Scientist: How does a nanobody grip a surface that mixes greasy side chains with charged ones, when burying the first risks stripping water from the second? Our target is an archaeal Smr domain-containing protein.

Target sequence: MRVKKIKTNCGDFLKLDLHFLSVWQAKEKIRQHLKIAKEFRLSGLYLIHGFNNGNKIKTYIRGGSLENSLRDRGIKSNILPVKGNPGTSGILFLPSNEYCLSEI

Starting nanobody: QVQLVESGGGLVQAGDSLRLSCAASGRSFSDFLMGWFRQAPGKERERVASIIGDDGSTDYADSVKGRFTISRDNAKRTLYLQMNTLKPEDTAVYYCAAFSDGVRAYWGQGTQVTVSS

A model of the two together, with the target as the first chain:
Amino acid sequence: MRVKKIKTNCGDFLKLDLHFLSVWQAKEKIRQHLKIAKEFRLSGLYLIHGFNNGNKIKTYIRGGSLENSLRDRGIKSNILPVKGNPGTSGILFLPSNEYCLSEI
Amino acid sequence: QVQLVESGGGLVQAGDSLRLSCAASGRSFSDFLMGWFRQAPGKERERVASIIGDDGSTDYADSVKGRFTISRDNAKRTLYLQMNTLKPEDTAVYYCAAFSDGVRAYWGQGTQVTVSS
């Protein structure tokens, strides 16, 4: 799969499609891509996960578990919604500009 | 495995141009997120420029916009950085880096660029 970058007003994000993965596979892909995004000085990750309420990947990303994992690893970041796209979330590395705090 | 080797560094005068090359070995070169980074003594390594995938999307640090151009030649498996209007603050070791999905980033060993005033 080709690597894709998404340009936004909040900076450039590394795109990661998590559809059809197990939660365990999604965790590993996120971990790997976080390291690369930090090395390339990107602003964060753009995570495509889906939006059904029973979606275990969305729950991991939005439900606090990913936030706890990032904090435990010393990665300063915010997890944010993407405006108009409930099946997508962003990880925005800190420090960042304050006008990107509510959405990507 | 991917191996990256930088070349083209040297000592130049302010205002001069230099072109850096990064030779890559490995498969599918066009699948890589690639970039140039630099590190001056006592400073953190910073991103200079990047190029992504086969669509060729590029990005530059603000300090080099309009002066530096990243490009690549997939047939020669080579990444380039054209550096024009060089300034003393561009003095650093320059590194090539590459990433393909599912692998860790690969880094070259660096090439020194020194810009005298």

Colleague: Every structure here, and every gain, loss or tie, is a computational estimate rather than a measurement. Numbering runs sequentially along each chain, not by an antibody scheme, and substitutions are always in the binder. The starting design has no reliable predicted pose.

Scientist: The first step is F99T, in CDR3. Is it a tighter or looser binder than the start?

Colleague: Tighter, by prediction, so it becomes the current lead. A pose emerges with Thr99 against target Ile36 and Phe40. Perhaps the phenyl ring is too bulky to let the loop settle there.

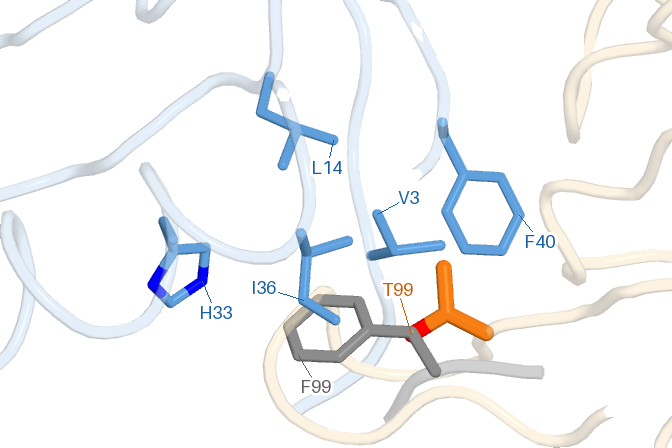
F99T near target Ile36 and Phe40, with the old side chain gray, the new one orange and the target blue. Dashes in these pictures mark polar contacts in a single prediction; the description keeps to bonds found in a majority of the models.

Scientist: Will the target be bound less tightly after A105L, also in CDR3?

Colleague: No, far more tightly in the model, and we keep it. Ala105 reaches only target Phe40, while leucine spans Ile36, Glu39 and Phe40, probably burying more nonpolar helix surface. Binder Ala97 and Thr99 lose Phe40, but binder Leu33, Phe37 and Arg47 pick up target Val3, Glu39 and Phe40, respectively.

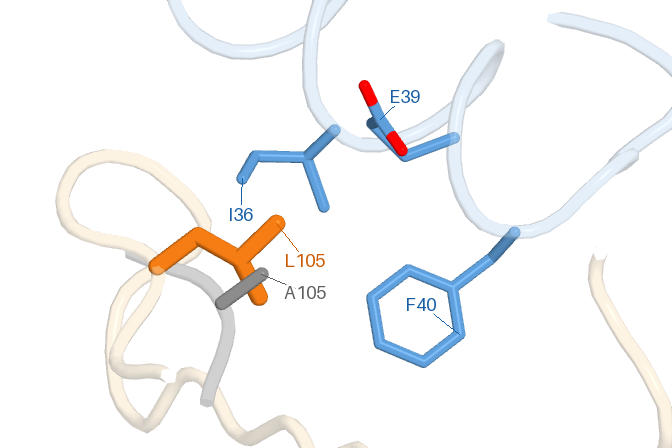
A105L beside target Ile36, Glu39 and Phe40.

Scientist: True or false: S57E in CDR2 with G102F in CDR3 would outperform the current lead.

Colleague: False, it is predicted to do far worse, with no dependable pose. In the lead, Ser57 hydrogen-bonds to target Lys5, and the Gly102 backbone to target His33. A ring may not fit where glycine sits, but either substitution could be responsible.

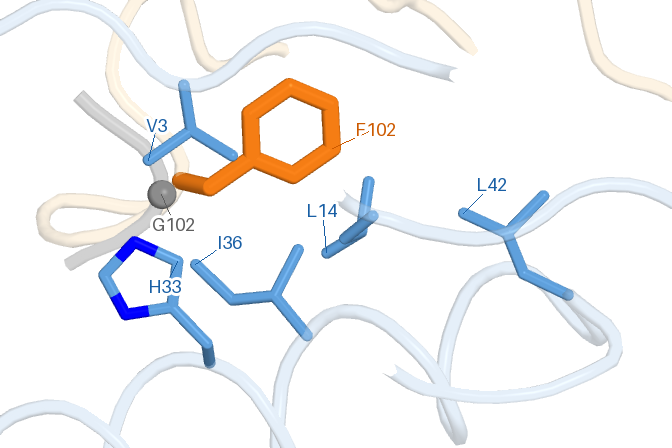
G102F amid target Val3, Leu14, His33 and Ile36.

Scientist: Tighter or looser after D54W, in CDR2?

Colleague: Looser, the prediction says. Tryptophan only grazes target Lys4, as aspartate does. Binder Asp55 gains a salt bridge to target Lys5, but binder Leu33, Ile52 and Leu105 each lose a packing contact, and binder Arg47 nears the like-charged target Arg41. The ring seems to disturb more than it adds.

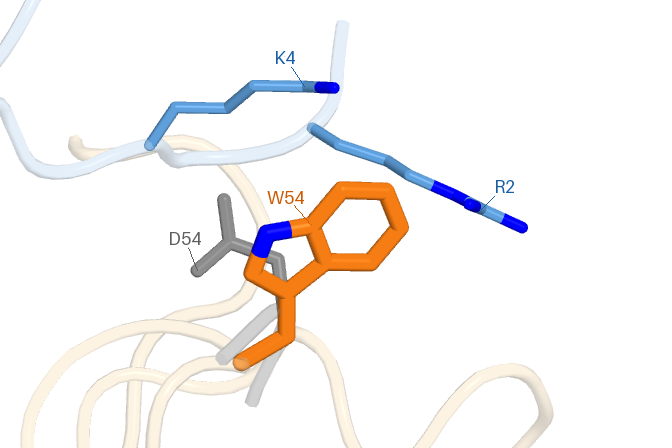
D54W near target Arg2 and Lys4.

Scientist: Would S100T, in CDR3, bind less well than the current lead?

Colleague: Yes, less well, as computed. Both residues make the same backbone-to-backbone hydrogen bond with target Val3, so the contacts don't explain it. Threonine's branching might strain the loop.

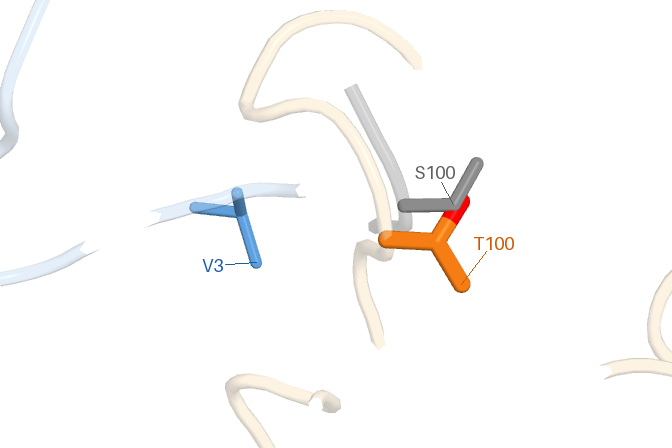
S100T next to target Val3.

Scientist: Relative to the current lead, is V103T in CDR3 tighter or looser?

Colleague: Predicted tighter, and it takes the lead. Valine rests on target Gln32, and threonine reaches Lys29 too. A hydroxyl on a similarly sized side chain plausibly suits these polar neighbors. Binder Arg45 also gains a salt bridge to target Glu39, and Thr99 packs against target Ile36.

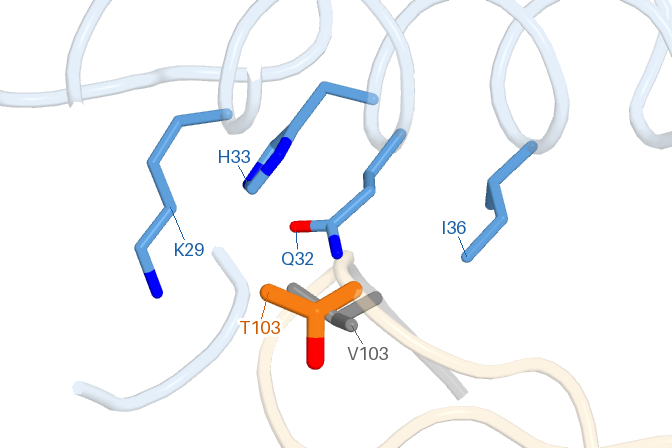
V103T beside target Lys29 and Gln32.

Scientist: Will the target be held less tightly after L33I, in CDR1?

Colleague: Yes, less tightly, in the prediction. Either isomer contacts target Val3 and Phe40. At target Lys4, binder Asp54 gains a salt bridge while Ile52 loses its packing. Branching nearer the backbone may fit less comfortably.

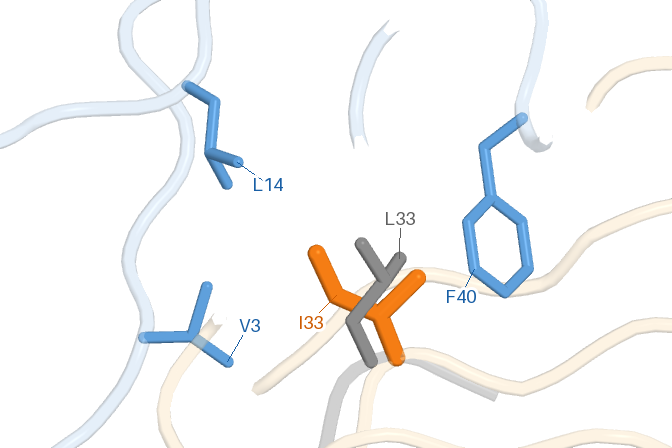
L33I near target Val3 and Phe40.

Scientist: True or false: L33E would beat the current lead.

Colleague: False, its predicted binding is far weaker, and no convincing pose remains. Replacing the leucine against target Val3 and Phe40 would probably bury a carboxylate among nonpolar groups, at a steep cost in lost hydration.

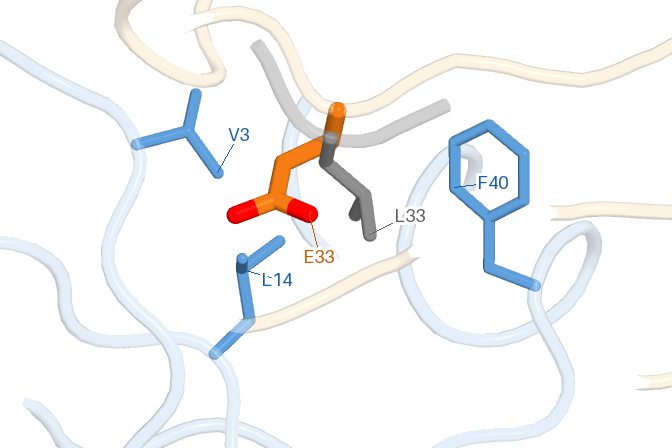
L33E with target Val3, Leu14 and Phe40.

Scientist: Tighter or looser with S100D and L105Y together?

Colleague: Much looser by prediction, again without a trustworthy pose. Aspartate adds charge beside the backbone bond to target Val3, and tyrosine may crowd leucine's seat on target Ile36, Glu39 and Phe40. Their effects can't be separated.

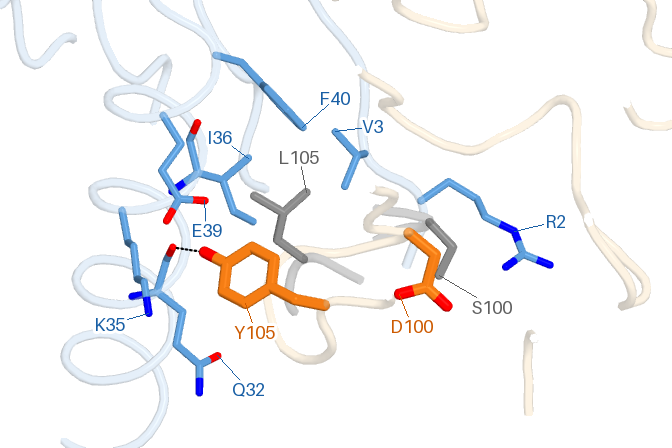
S100D and L105Y near target Val3, Ile36, Glu39 and Phe40.

Scientist: Would S100A bind less well than the current lead?

Colleague: No, it is expected to bind about as well, and we stay with serine. The backbone bond to target Val3 persists, suggesting the hydroxyl is dispensable.

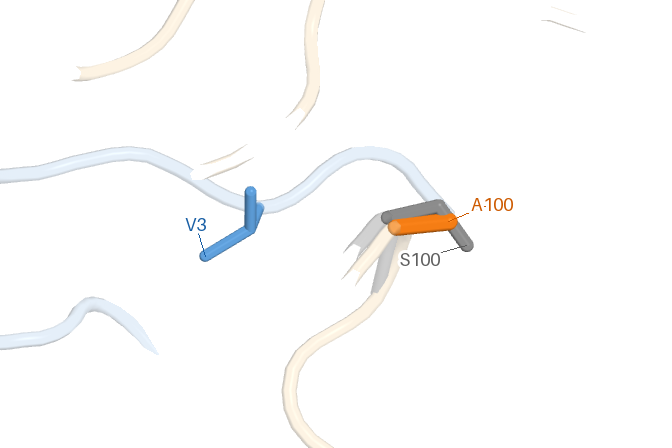
S100A next to target Val3.

Scientist: Is the variant with F32L in CDR1 and I52W in CDR2 tighter or looser than the current lead?

Colleague: Tighter, as modelled, and both are carried forward. Binder residue 32 only brushes target Val3 either way. Ile52 lies on target Lys4 and Lys5, whereas Trp52 also covers Val3, Leu14 and Leu42. A broad ring suits leucines and lysine's hydrocarbon stem, though neither substitution appears alone to settle the credit.

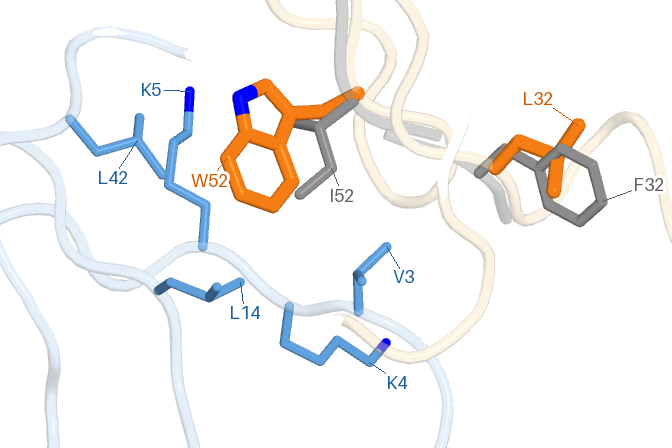
F32L and I52W with target Val3, Lys4, Lys5, Leu14 and Leu42.

Scientist: Will the target be bound less tightly after T99H with T103S?

Colleague: Yes, far less tightly, the model suggests. His99 adds target Val3 to its Ile36 contact, but Ser103 leaves target Lys29 and Gln32 and merely skims His33 and Ile36. Also lost are binder Asp31's salt bridge to target Arg2, and the hydrogen bonds from binder Arg45 and Ser100 to target Arg41 and Val3. Either change might displace the loop.

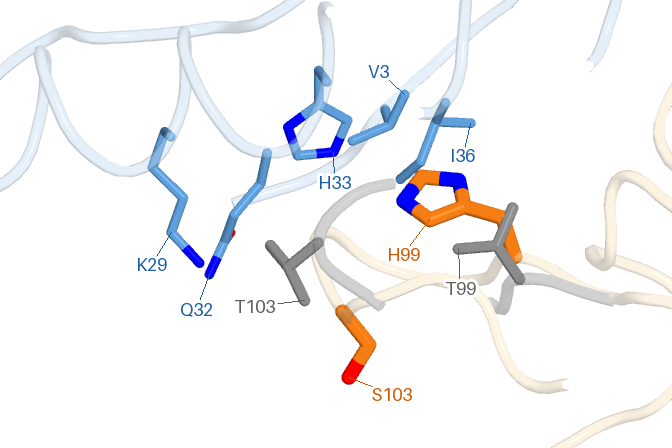
T99H and T103S near target Val3, Lys29, Gln32, His33 and Ile36.

Scientist: True or false: S50Q, in CDR2, would outperform the current lead.

Colleague: False, the two roughly tie in prediction, so the lead stands. Glutamine keeps serine's contact with target Phe40 and hydrogen-bonds to its backbone. Binder Asp55 gains a salt bridge to target Lys5, while Arg45 loses its bond to target Arg41. These changes may cancel.

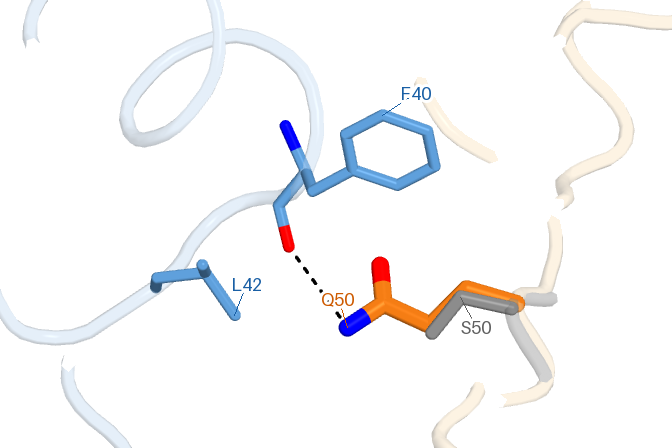
S50Q beside target Phe40 and Leu42.

Scientist: Tighter or looser after G102H?

Colleague: Far looser, as computed. Histidine packs against target Leu14 and His33, but glycine's backbone bond to His33 goes, as do binder Asp101's to His33 and Ser100's to target Val3. A ring here probably pushes the loop off its anchors, which would fit the G102F pair too.

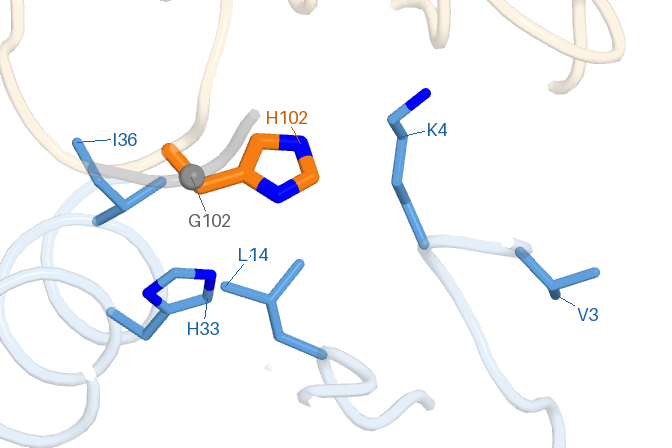
G102H among target Val3, Leu14 and His33.

Scientist: Would L33Y with L105V bind less well than the current lead?

Colleague: Yes, much less well by prediction, with no credible pose. Both leucines flank target Phe40. Tyrosine may overfill the space toward target Val3, and valine may fall short along Ile36 and Glu39, but the pair can't tell us which matters.

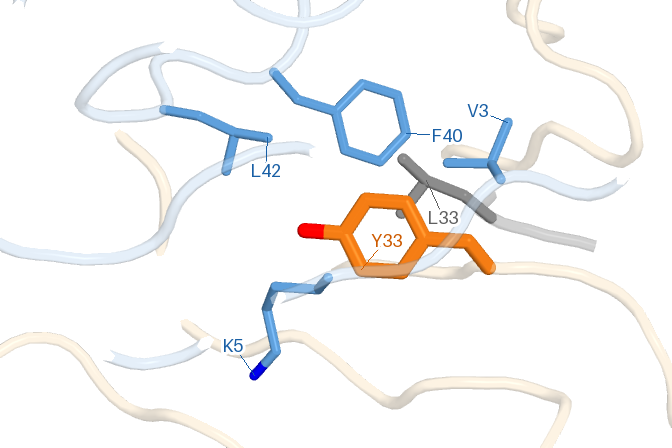
L33Y near target Val3, Phe40 and Leu42.

Scientist: Relative to the current lead, is L105M tighter or looser?

Colleague: Neither; predicted affinity about matches, and leucine stays. Methionine, similarly sized and nonpolar, covers the same target Ile36, Glu39 and Phe40. The gain at target Lys5 and loss at Arg41 seen with S50Q recur.

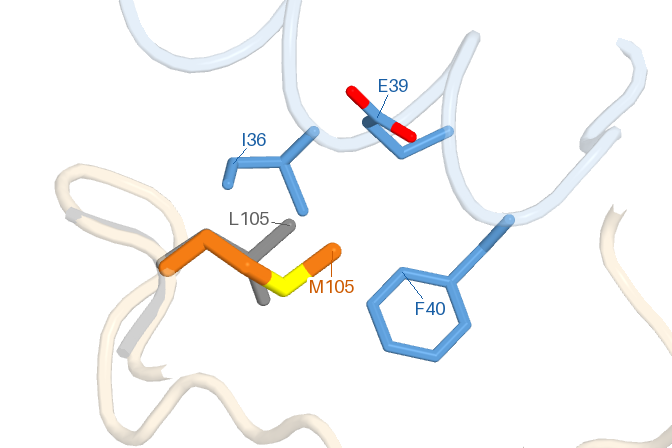
L105M against target Ile36, Glu39 and Phe40.

Scientist: Will the target be held less tightly after R104K, in CDR3?

Colleague: No, about equally in the model, so we retain arginine. Both are positive and scarcely reach target Ile36, so presumably little changes.

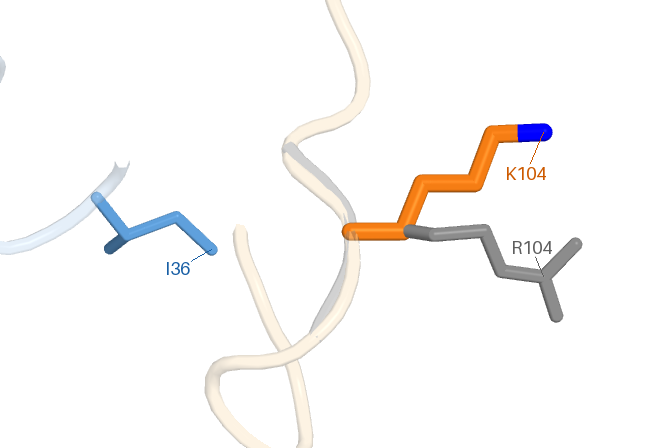
R104K near target Ile36.

Scientist: True or false: T103Y would beat the current lead.

Colleague: False, it is predicted to underperform. Tyrosine keeps target Gln32 but trades Lys29 for His33. The Lys5 gain and Arg41 loss recur, but those also accompany ties, so the ring's poorer fit is the likelier cause.

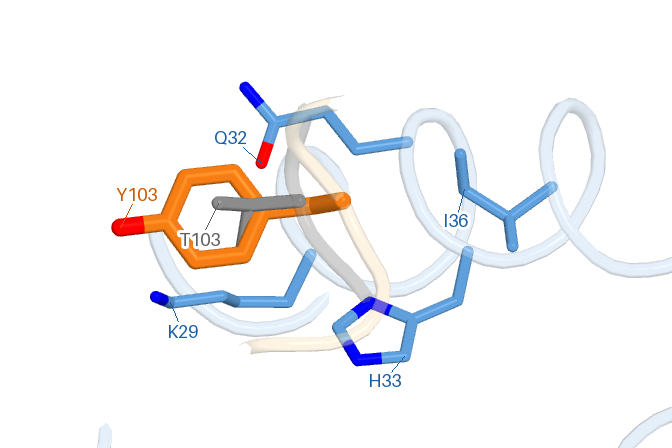
T103Y with target Lys29, Gln32 and His33.

Scientist: Tighter or looser after S100R?

Colleague: Neither, really, by prediction, and the lead is unchanged. The backbone bond to target Val3 holds, and the side chain probably points away. Binder Asp31 loses its salt bridge to target Arg2, while binder Asp59 gains one to target Lys5 but nears the like-charged target Asp12.

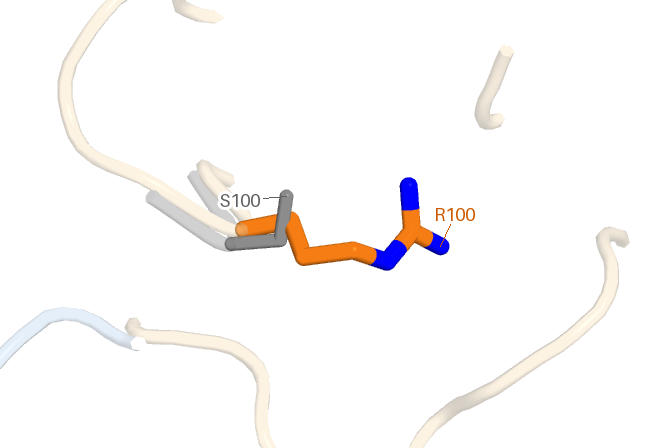
S100R, with no target residue close enough to be drawn.

Scientist: Which design comes out best overall?

Colleague: The one carrying F99T, A105L, V103T, F32L and I52W. It has a confidently modelled interface and is predicted to bind far better than the start.

Final nanobody: QVQLVESGGGLVQAGDSLRLSCAASGRSFSDLLMGWFRQAPGKERERVASIWGDDGSTDYADSVKGRFTISRDNAKRTLYLQMNTLKPEDTAVYYCAATSDGTRLYWGQGTQVTVSS

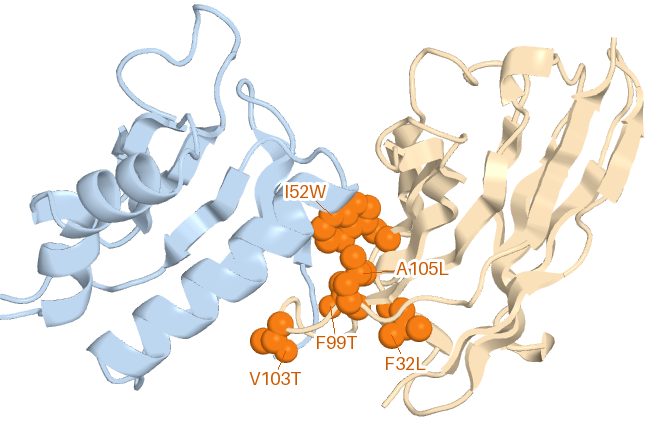
The whole final complex, target pale blue and binder pale orange, with side chains that differ from the start as orange spheres.

Scientist: So what does this target want from a binder?

Colleague: The predictions favor well-fitted nonpolar cover for target Val3, Ile36 and Phe40: leucine at binder position 33, and leucine or methionine at 105. Trp52, adopted alongside Leu32, extends that cover to target Leu14 and Leu42. Compact threonines suit binder positions 99 and 103, the latter facing target Lys29 and Gln32.

They also favor preserving the backbone bonds from binder residues 100 to 102 to target Val3 and His33, with glycine at 102 and serine, alanine or arginine at 100. Binder Asp31 and Arg45 supply salt bridges to target Arg2 and Glu39, though an extra bridge is no guarantee of improvement. In the binder, they argue against glutamate or isoleucine at 33, threonine at 100, and rings at 54, 102 or 103.